Substitutions in a nanobody modelled against a Psychromonas DUF484 family protein

Target, a DUF484 family protein from Psychromonas (possibly one domain of it): MKQNIETLLTLVAEANDGFTQTHLNLSTVVGLLEKNLQGSNAVTVDNLQKEKRLMFIILNAHPDMVGIGVGKTGTDDFDFIAQYPLLALSAKLILTLMTEHLLN

Starting nanobody (both chains are numbered sequentially): QVQLVESGGGLVQAGGSLRLSCAASGFLSDNSFTHWYRQAPGKEREWVAAISSRGGSTHYADSVKGRFTISRDNAKNTVYLQMNSLKPEDTAVYYCNVFDWIDPNDGYEYWGQGTQVTVSA

A model of the two together, with the target as the first chain:
Amino acid sequence: MKQNIETLLTLVAEANDGFTQTHLNLSTVVGLLEKNLQGSNAVTVDNLQKEKRLMFIILNAHPDMVGIGVGKTGTDDFDFIAQYPLLALSAKLILTLMTEHLLN
Amino acid sequence: QVQLVESGGGLVQAGGSLRLSCAASGFLSDNSFTHWYRQAPGKEREWVAAISSRGGSTHYADSVKGRFTISRDNAKNTVYLQMNSLKPEDTAVYYCNVFDWIDPNDGYEYWGQGTQVTVSA
């Protein structure tokens, strides 16, 4: 249960290390949204300059599936863009999603 | 309640092609995704591909990328898996799955009964 969100956090943090190495002018923050969600946990990565957020969500009832959304930092609004089983995610795939969605 | 029915499985020689179908009935939100999984005897279920309900967003496992194509026909509420360049390792029961996200705290998961794909050497 907690292992799945910790695994996800590790993957996102690893992807963020790669992202910051290739985008030195940007500040990104990886975080965990336990307190603001009921029935789920989320890992976020925010581009502070663009005020953009990727959110990676695991439902407690379906701990092996990760939902992915994009939105604006500091708001509750977001659009689901992808779903992957946790076992199908990698730092490389997450880095690709960050490049596609956090730069604009 | 949503029901999923797979079809299109069968026996094919290596190098051949098959197209699987997953027909859905019932209501699914715009945040639903359709997935294909497969399970060979004695192995764990493996994710294969996914497509969004809005269309255009597709994702593949590395083992099938370049050989399999997922697509949808919204008029028929049907998702397809076009499988080309089939290998004996692709032999499995293929399952259709829909995960329908209601919001960040809730969702529903639906499974079909599966369709057998057998690839002979």
């Amino acid at each position: 249960m907690k292992q799945n969100i910790e695994t996800l956090l590790t993957l996102v943090a690893e992807a963020n290390d790669g992202f910051t190495q290739t985008h030195l002018n940007l500040s990104t923050v990886v975080g965990l949204l336990e307190k603001n969600l009921q029935g789920s946990n989320a890992v976020t990565v925010d581009n502070l300059q663009k005020e953009k957020r990727l959110m990676f969500i695991i439902l407690n009832a379906h701990p092996d599936m990760v939902g992915i959304g994009v939105g604006k930092t500091g708001t509750d609004d977001f659009d689901f863009i992808a779903q992957y089983p946790l076992l199908a995610l990698s730092a490389k795939l997450i880095l690709t999603l960050m490049t596609e969605h956090l730069l604009n | 309640q949503v029901q999923l029915v797979e079809s299109g499985g069968g026996l094919v020689q290596a190098g051949g092609s098959l197209r699987l179908s997953c027909a859905a009935s019932g209501f699914l939100s715009d945040n639903s995704f359709t997935h294909w999984y497969r399970q060979a005897p004695g192995k764990e279920r493996e994710w294969v591909a996914a497509i969004s309900s809005r269309g255009g967003s597709t994702h593949y496992a590395d083992s099938v990328k370049g050989r399999f194509t997922i697509s949808r026909d919204n008029a028929k509420n049907t998702v397809y898996l076009q499988m080309n360049s089939l290998k004996p390792e692709d032999t499995a029961v293929y399952y259709c799955n829909v995960f329908d996200w209601i919001d960040p705290n809730d969702g529903y998961e639906y499974w079909g009964q599966g369709t057998q794909v057998t690839v002979s050497a």

All structures and outcomes here are computed predictions, and none has been checked by experiment.

(1) Pro104Leu and Asn105Glu alter CDR3 of the starting nanobody, where Pro104 rests on target Ile57 and Phe78 and Asn105 hydrogen-bonds to target Gln38 and Ser40. The pair is predicted to be advantageous and becomes the template for further substitutions. Leu104 keeps a backbone hydrogen bond to Ser40 and additionally reaches Leu37 and Asp76, while Glu105 bonds to the backbone of Gln38 and Gly39. Fuller coverage of this largely hydrophobic patch may explain the gain, although the two effects cannot be separated.

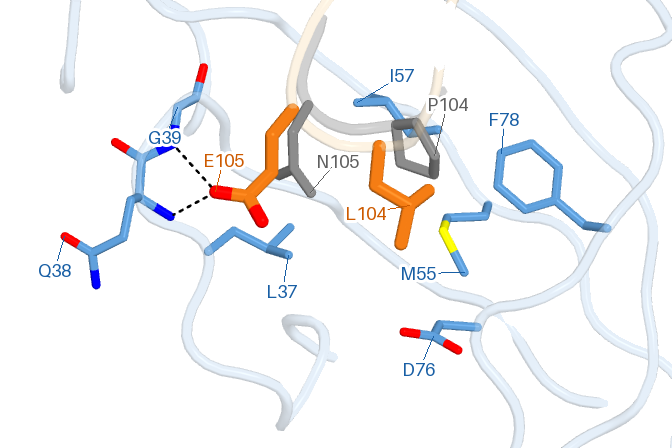
Pro104Leu and Asn105Glu near target Leu37, Gln38, Ile57 and Phe78, with old side chains gray, new ones orange and target residues blue. Only one of the repeated predictions is pictured each time, with dashes for its possible hydrogen bonds; a bond that most other predictions lack is treated as absent in the text.

(2) Phe99Leu replaces a CDR3 ring that lies against target Leu59, His62 and Met65. Predicted binding is sharply reduced, and the template is kept. The complex cannot be modelled reliably, which suggests that hydrophobicity alone is insufficient here.

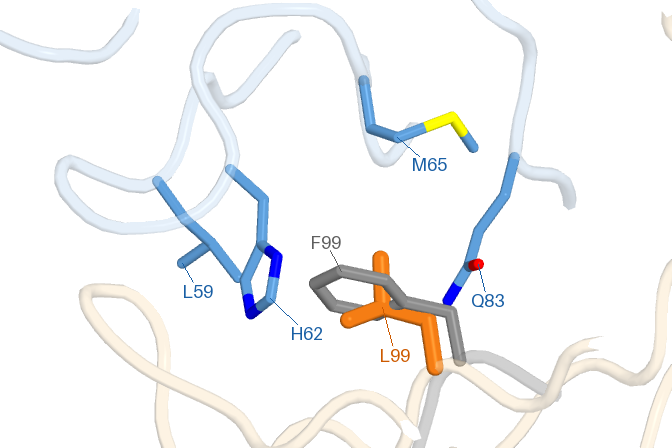
Phe99Leu with target Leu59, His62, Met65 and Gln83.

(3) Ala50Gln changes a CDR2 residue that only grazes target Gln83, and Phe99Pro changes the same CDR3 ring, whose backbone hydrogen-bonds to Gln83. The variant is predicted to be severely damaging and is dropped. No dependable binding mode emerges. Proline lacks both the aromatic surface and a backbone NH, but Gln50 may also contribute.

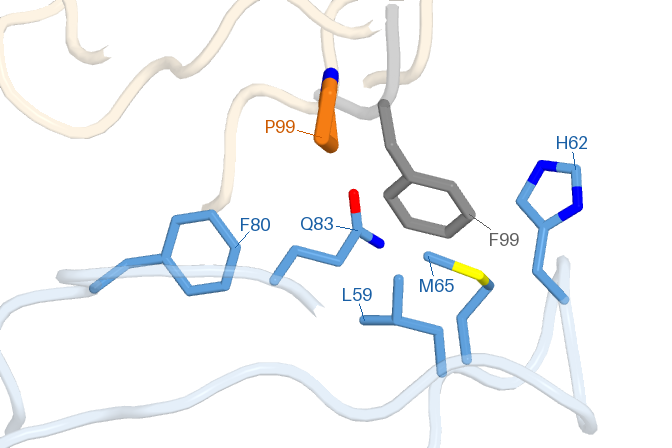
Phe99Pro with target Leu59, His62, Met65 and Gln83.

(4) Asp106Glu lengthens an acidic CDR3 side chain that is in marginal contact with target Leu59. It is expected to enhance affinity and joins the template. Glu106 remains just as peripheral, and binder Glu109 loses a hydrogen bond to target His62, so the contacts do not explain the gain.

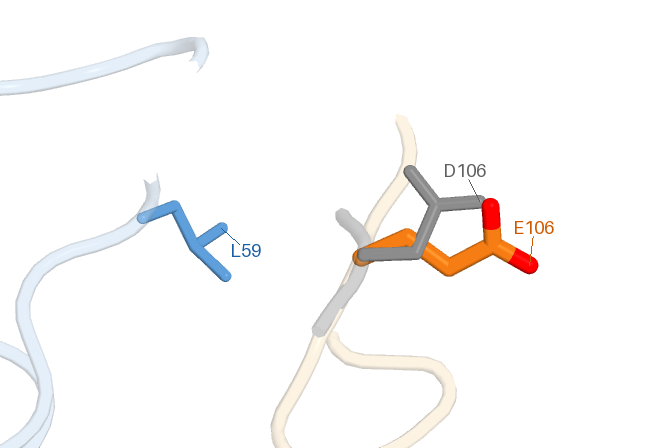
Asp106Glu beside target Leu59.

(5) Ser57Asn and His59Met modify CDR2. In the template, Ser57 hydrogen-bonds to target Tyr84, while His59 touches Tyr84 and Leu93 and bonds to the backbone of Ala88. Predicted binding is improved, and both substitutions are carried forward. Asn57 bonds to the backbone of target Ile81, and Met59 lies along Ala82, Gln83 and Tyr84. A polar amide and a flexible nonpolar chain plausibly complement this strand better, though neither is tested alone.

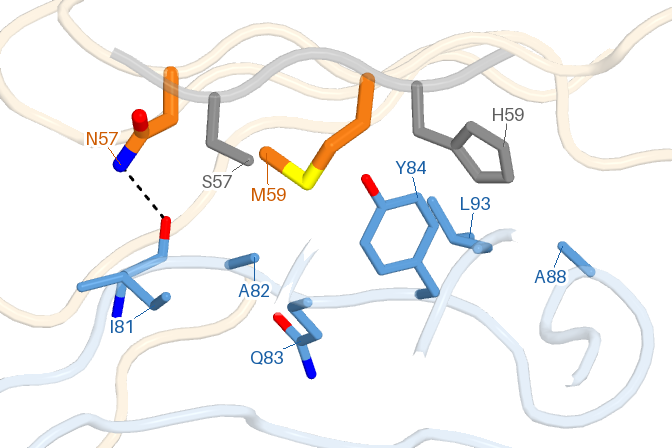
Ser57Asn and His59Met with target Ile81, Ala82, Gln83 and Tyr84.

(6) Phe99Val is combined with Gly107Ser in CDR3. Phe99 now contacts target Leu59, His62 and Gln83, and Gly107 skims the first two. The pair is predicted to diminish binding greatly and is not retained. Val99 reaches only Gln83, Ser107 adds little, and binder Glu105 loses its bond to target Gln38. Valine is probably too short to span the ring's site.

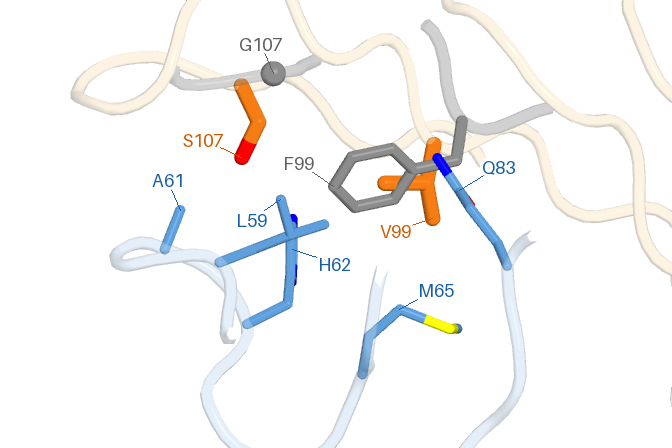
Phe99Val and Gly107Ser with target Leu59, Ala61, His62 and Gln83.

(7) Phe99Asp and Leu104Asn exchange the ring beside target Leu59 and the leucine that sits on target Met55, Ile57 and Phe78. A large drop in affinity is expected, so the template stands. The model finds no convincing arrangement of the complex. Both substitutions bring polar groups to largely nonpolar surfaces, which probably costs desolvation energy as well as packing.

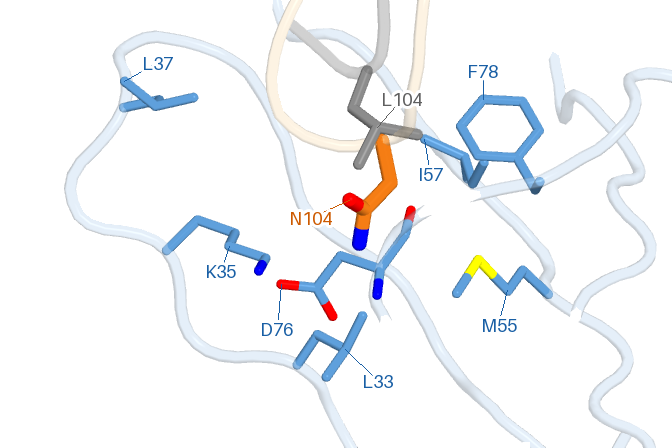
Leu104Asn with target Leu37, Met55, Ile57 and Phe78.

(8) Phe33Met changes a CDR1 ring that covers the target strand from Phe80 to Gln83, and Ala50Leu enlarges the small residue near Gln83. Predicted binding is strongly reduced, and neither is kept. Met33 touches only Ala82 and Gln83. Leu50 meets target Tyr84, which binder Trp47 no longer contacts, and binder Asn57 loses its bond to Ile81. Reduced strand coverage and crowding are both possible causes.

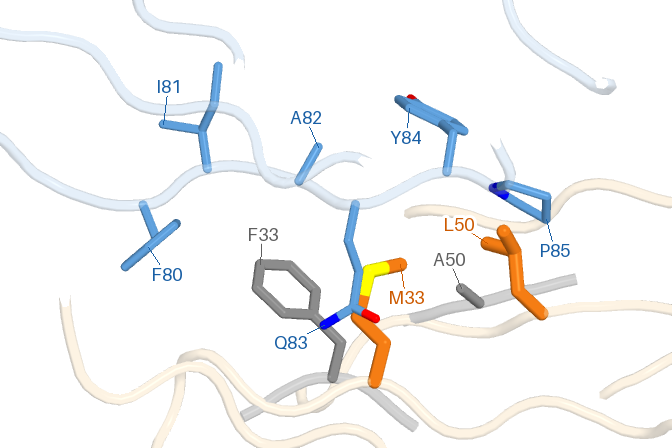
Phe33Met and Ala50Leu along target Phe80 to Pro85.

(9) Ala50Leu is now made alone, at the position that just brushes target Gln83. It is predicted to be highly damaging and is discarded. Leu50 again meets Tyr84, while binder Phe33, Trp47 and Met59 lose target Phe80, Tyr84 and Ala82, respectively. The extra bulk appears to displace its neighbours from the strand, and could suffice to explain the previous result.

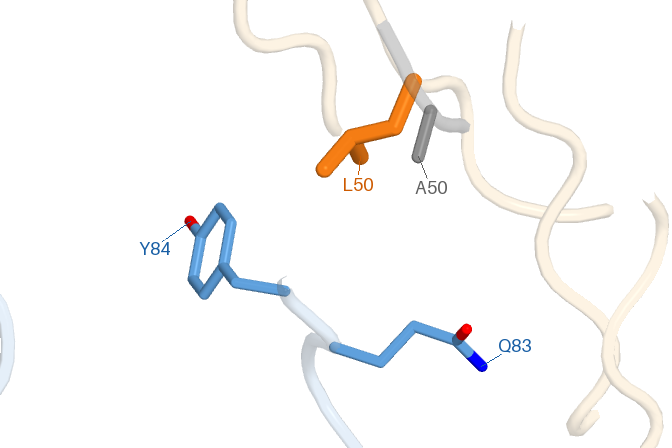
Ala50Leu with target Gln83 and Tyr84.

(10) Trp101Leu and Glu105Thr alter CDR3. Trp101 spans target Ile57, Leu59, Gly67, Phe80 and Gln83, and Glu105 bonds to the backbone of target Gln38 and Gly39. The variant is expected to reduce affinity substantially, leaving the template in place. Leu101 retains only Leu59 and Phe80. Thr105 contacts Ser40 and forms a backbone bond with target Asn60, while binder Leu104 loses its bond to Ser40. A smaller footprint and a shifted loop may both be responsible.

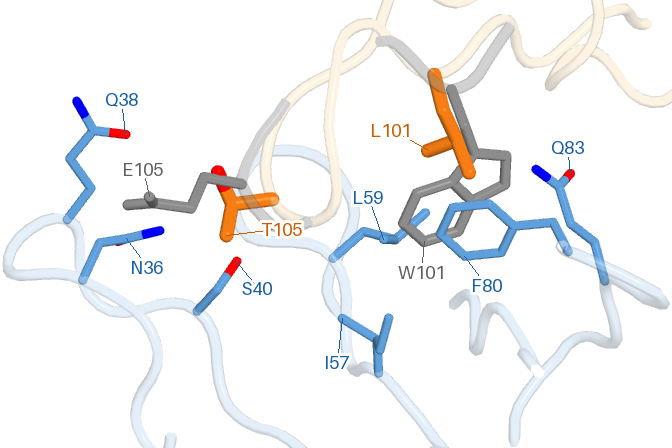
Trp101Leu and Glu105Thr with target Gln38, Ser40, Ile57, Leu59 and Phe80.

(11) Phe33Val shortens the CDR1 side chain lying over target Phe80 to Gln83. Predicted binding is reduced, and Phe33 stays. Like methionine, valine reaches only Ala82 and Gln83, and binder Trp47 loses target Tyr84 and Ala88. New hydrogen bonds from binder Asn31 and Ser52 to the strand's backbone apparently cannot make up for the missing ring.

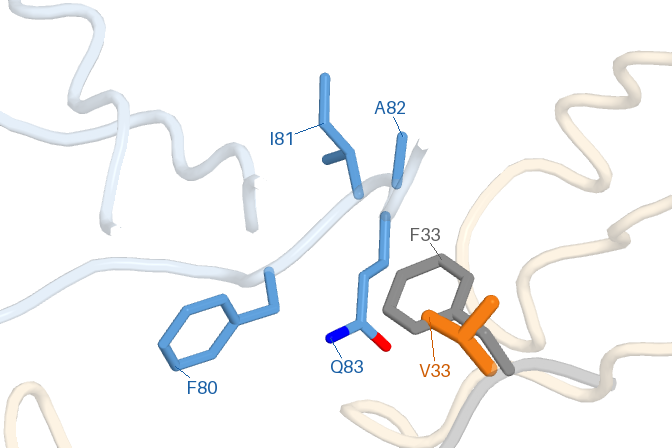
Phe33Val with target Phe80, Ile81, Ala82 and Gln83.

(12) Phe99Trp and Glu109Asn change CDR3 residues that both contact target His62, with Phe99 also touching Leu59 and Gln83. Together they are predicted to diminish binding markedly and are set aside. Trp99 keeps the ring's partners and adds Met65, whereas Asn109 scarcely reaches His62. The larger ring may fit poorly or the acid may be missed, but the contacts do not settle which.

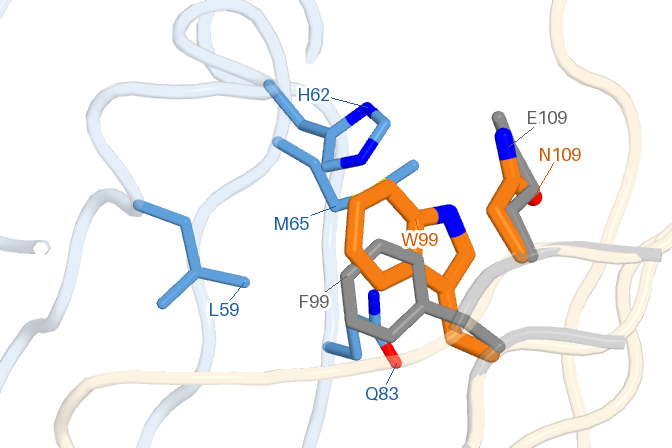
Phe99Trp and Glu109Asn with target Leu59, His62, Met65 and Gln83.

(13) Phe33Arg and Asn57Lys put positive charges in place of the ring over target Phe80 to Gln83 and the amide bonded to target Ile81. Affinity is expected to fall steeply, and the template is unchanged. Arg33 bonds to the Ile81 backbone but packs only against Gln83, and Lys57 forms a salt bridge with target Glu100. Binder Trp47 and Met59 also lose contacts, so the new polar interactions seem a poor trade for packing along the strand.

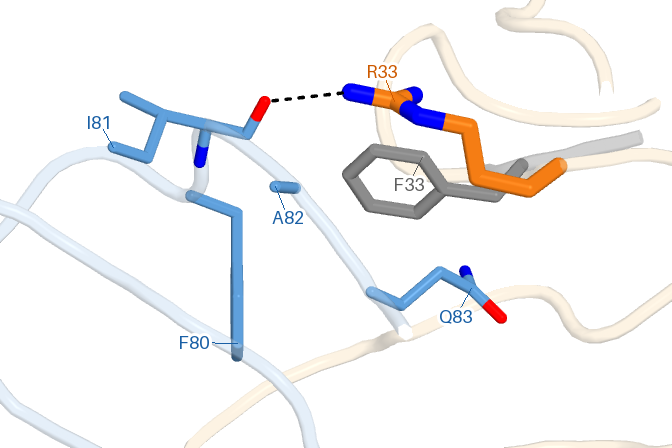
Phe33Arg with target Phe80, Ile81, Ala82 and Gln83.

(14) Phe99Leu returns, this time with Asp103Thr. The ring contacts target Leu59, His62 and Gln83, while Asp103 in CDR3 only skirts target Phe80. The pair is predicted to be damaging and is not adopted. Leu99 touches His62, Met65 and Gln83 but misses Leu59, Thr103 stays peripheral, and binder Leu104 leaves target Met55 and Ile57. The loss is milder than in variant 2, but the template also differs, so Thr103 cannot be credited.

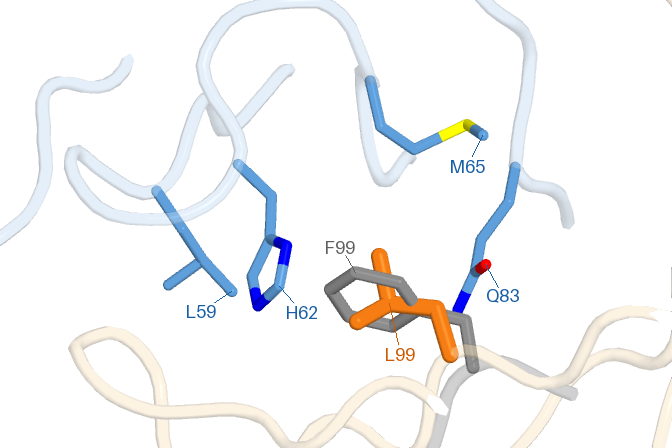
Phe99Leu with target Leu59, His62, Met65 and Gln83.

(15) Trp101Phe and Glu105Tyr replace the indole that stretches from target Ile57 to Phe80 and the glutamate on the target loop from Leu37 to Gly39. They are predicted to be tolerated, with binding about unchanged, and the template is retained. Phe101 keeps the indole's partners except Ile57, and Tyr105 lies against Lys35 and Gln38, hydrogen-bonding to the latter. Comparison with variant 10 suggests that an aromatic ring matters at binder position 101, although position 105 differs too.

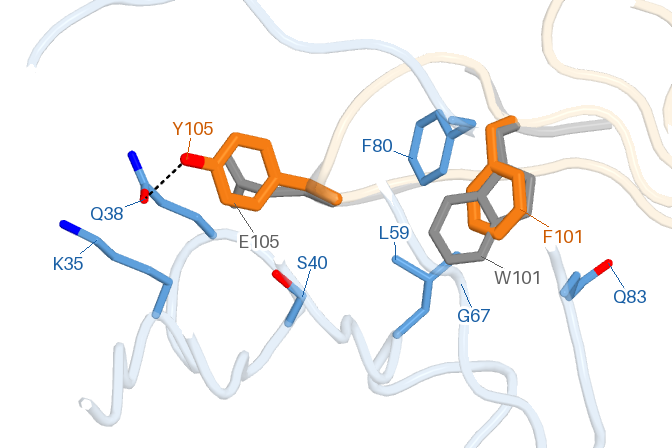
Trp101Phe and Glu105Tyr with target Lys35, Gln38, Leu59 and Phe80.

(16) Phe99Tyr adds a hydroxyl to the ring that meets target Leu59, His62 and Gln83. This is expected to reduce affinity, so phenylalanine remains. Tyr99 preserves those contacts and gains Met65, and binder Gly107 and Glu109 form hydrogen bonds to His62. The contacts do not account for the loss, though the site may accommodate a hydroxyl poorly.

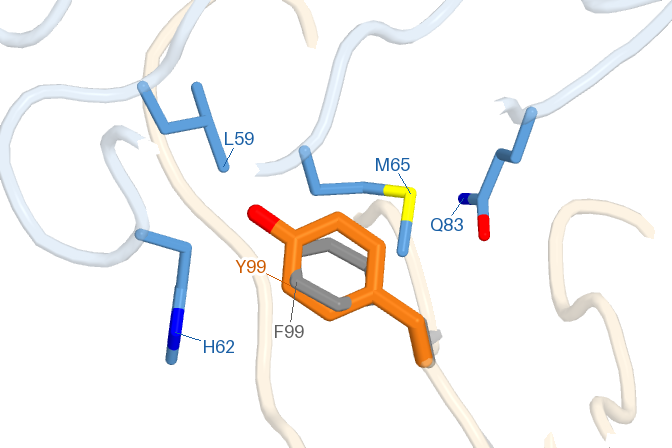
Phe99Tyr with target Leu59, His62, Met65 and Gln83.

(17) Ile102Arg changes a CDR3 residue with no persistent target contact, and Glu105Asn restores the starting residue beside target Leu37 to Gly39. Predicted binding is reduced, and the variant is dropped. Arg102 also finds no steady partner. Asn105 keeps the bonds to the Gln38 and Gly39 backbone and adds one to Ser40, but no longer reaches Leu37. Binder Leu104 loses target Ile57 and binder Glu109 loses His62, hinting that either substitution may unsettle the loop.

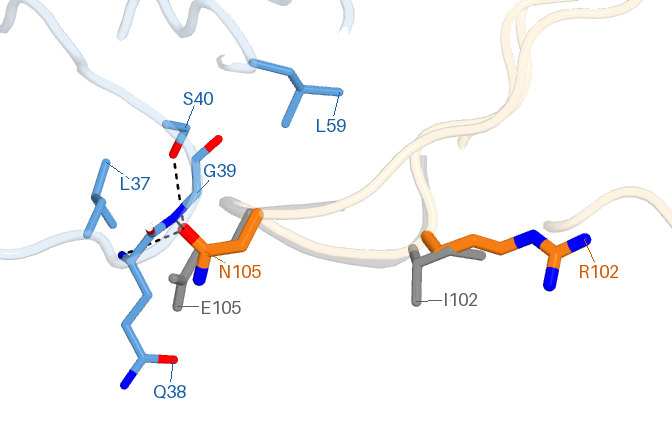
Ile102Arg and Glu105Asn with target Leu37, Gln38, Gly39 and Ser40.

(18) Phe99Ile and Leu104Ile introduce β-branched side chains where the template contacts target Leu59, His62 and Gln83 and target Met55, Ile57 and Phe78, respectively. The combination is predicted to be very damaging and is not carried forward. Ile99 misses Leu59, Ile104 touches only Ile57, and binder Glu105 loses its bonds to target Gln38 and Gly39. Since both replacements are hydrophobic, shape is the likelier problem.

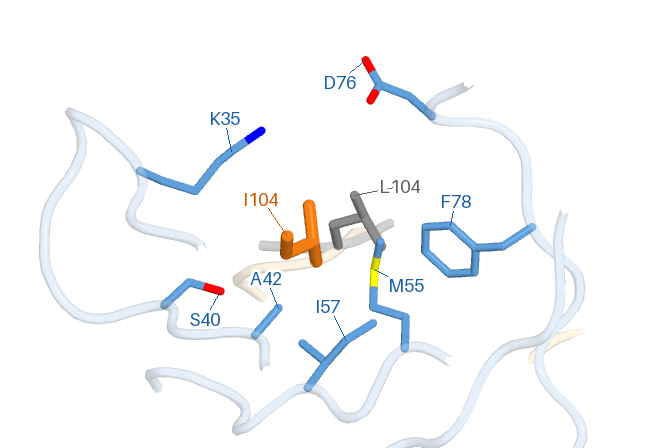
Leu104Ile with target Ser40, Met55, Ile57 and Phe78.

(19) Phe99Arg and Gly107Phe remove the ring beside target Leu59 and His62 and add one at a glycine that lightly touches the same residues. Predicted binding is greatly reduced, and the template is kept. Phe107 does pack against both, but Arg99 contacts only Met65, binder Trp101 loses target Ile57, and binder Glu105 loses Leu37 and its bond to Gln38. A relocated ring apparently cannot hold CDR3 in the same way.

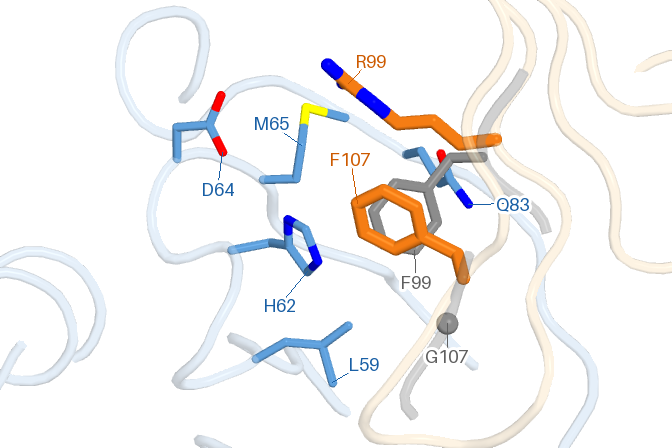
Phe99Arg and Gly107Phe with target Leu59, His62, Met65 and Gln83.

The best design is variant 5, which carries Ser57Asn, His59Met, Pro104Leu, Asn105Glu and Asp106Glu. Its interface is modelled with confidence, and it is predicted to bind far better than the starting nanobody.

Final sequence: QVQLVESGGGLVQAGGSLRLSCAASGFLSDNSFTHWYRQAPGKEREWVAAISSRGGNTMYADSVKGRFTISRDNAKNTVYLQMNSLKPEDTAVYYCNVFDWIDLEEGYEYWGQGTQVTVSA

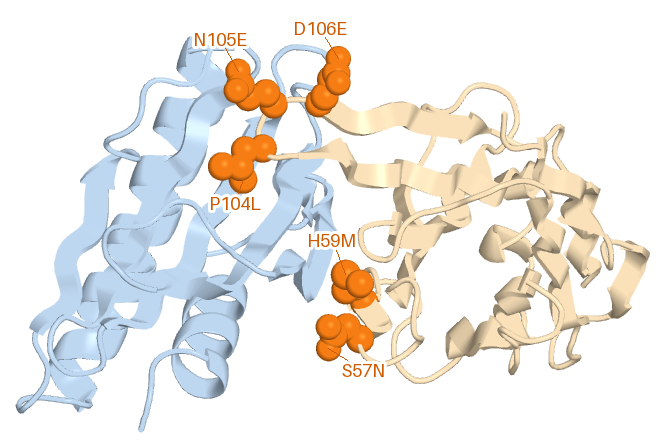
The final complex, with the target pale blue, the binder pale orange and the side chains that differ from the start as orange spheres.

Against this target, the predictions favor broad aromatic and hydrophobic packing, bordered by hydrogen bonds to the target's backbone. In CDR3, they favor phenylalanine at 99 against target Leu59, His62 and Gln83, as every variant replacing it fares worse. Binder position 101 appears to need an aromatic ring over target Leu59, Gly67 and Phe80. Leucine suits 104, on target Met55, Ile57 and Phe78. Glutamate suits 105, beside target Leu37 to Gly39, although tyrosine is tolerated there together with Phe101. Glutamate is also preferred to aspartate at 106, for no evident structural reason.

Along the target's Phe80 to Tyr84 strand, the predictions favor binder Phe33, the pairing of Asn57 and Met59, and a small residue at 50, which seems to leave framework Trp47 room to contact target Tyr84, Pro85 and Ala88. They disfavor bulk at 50, nonaromatic replacements at 33 and 99, and trading close packing for extra hydrogen bonds or charges.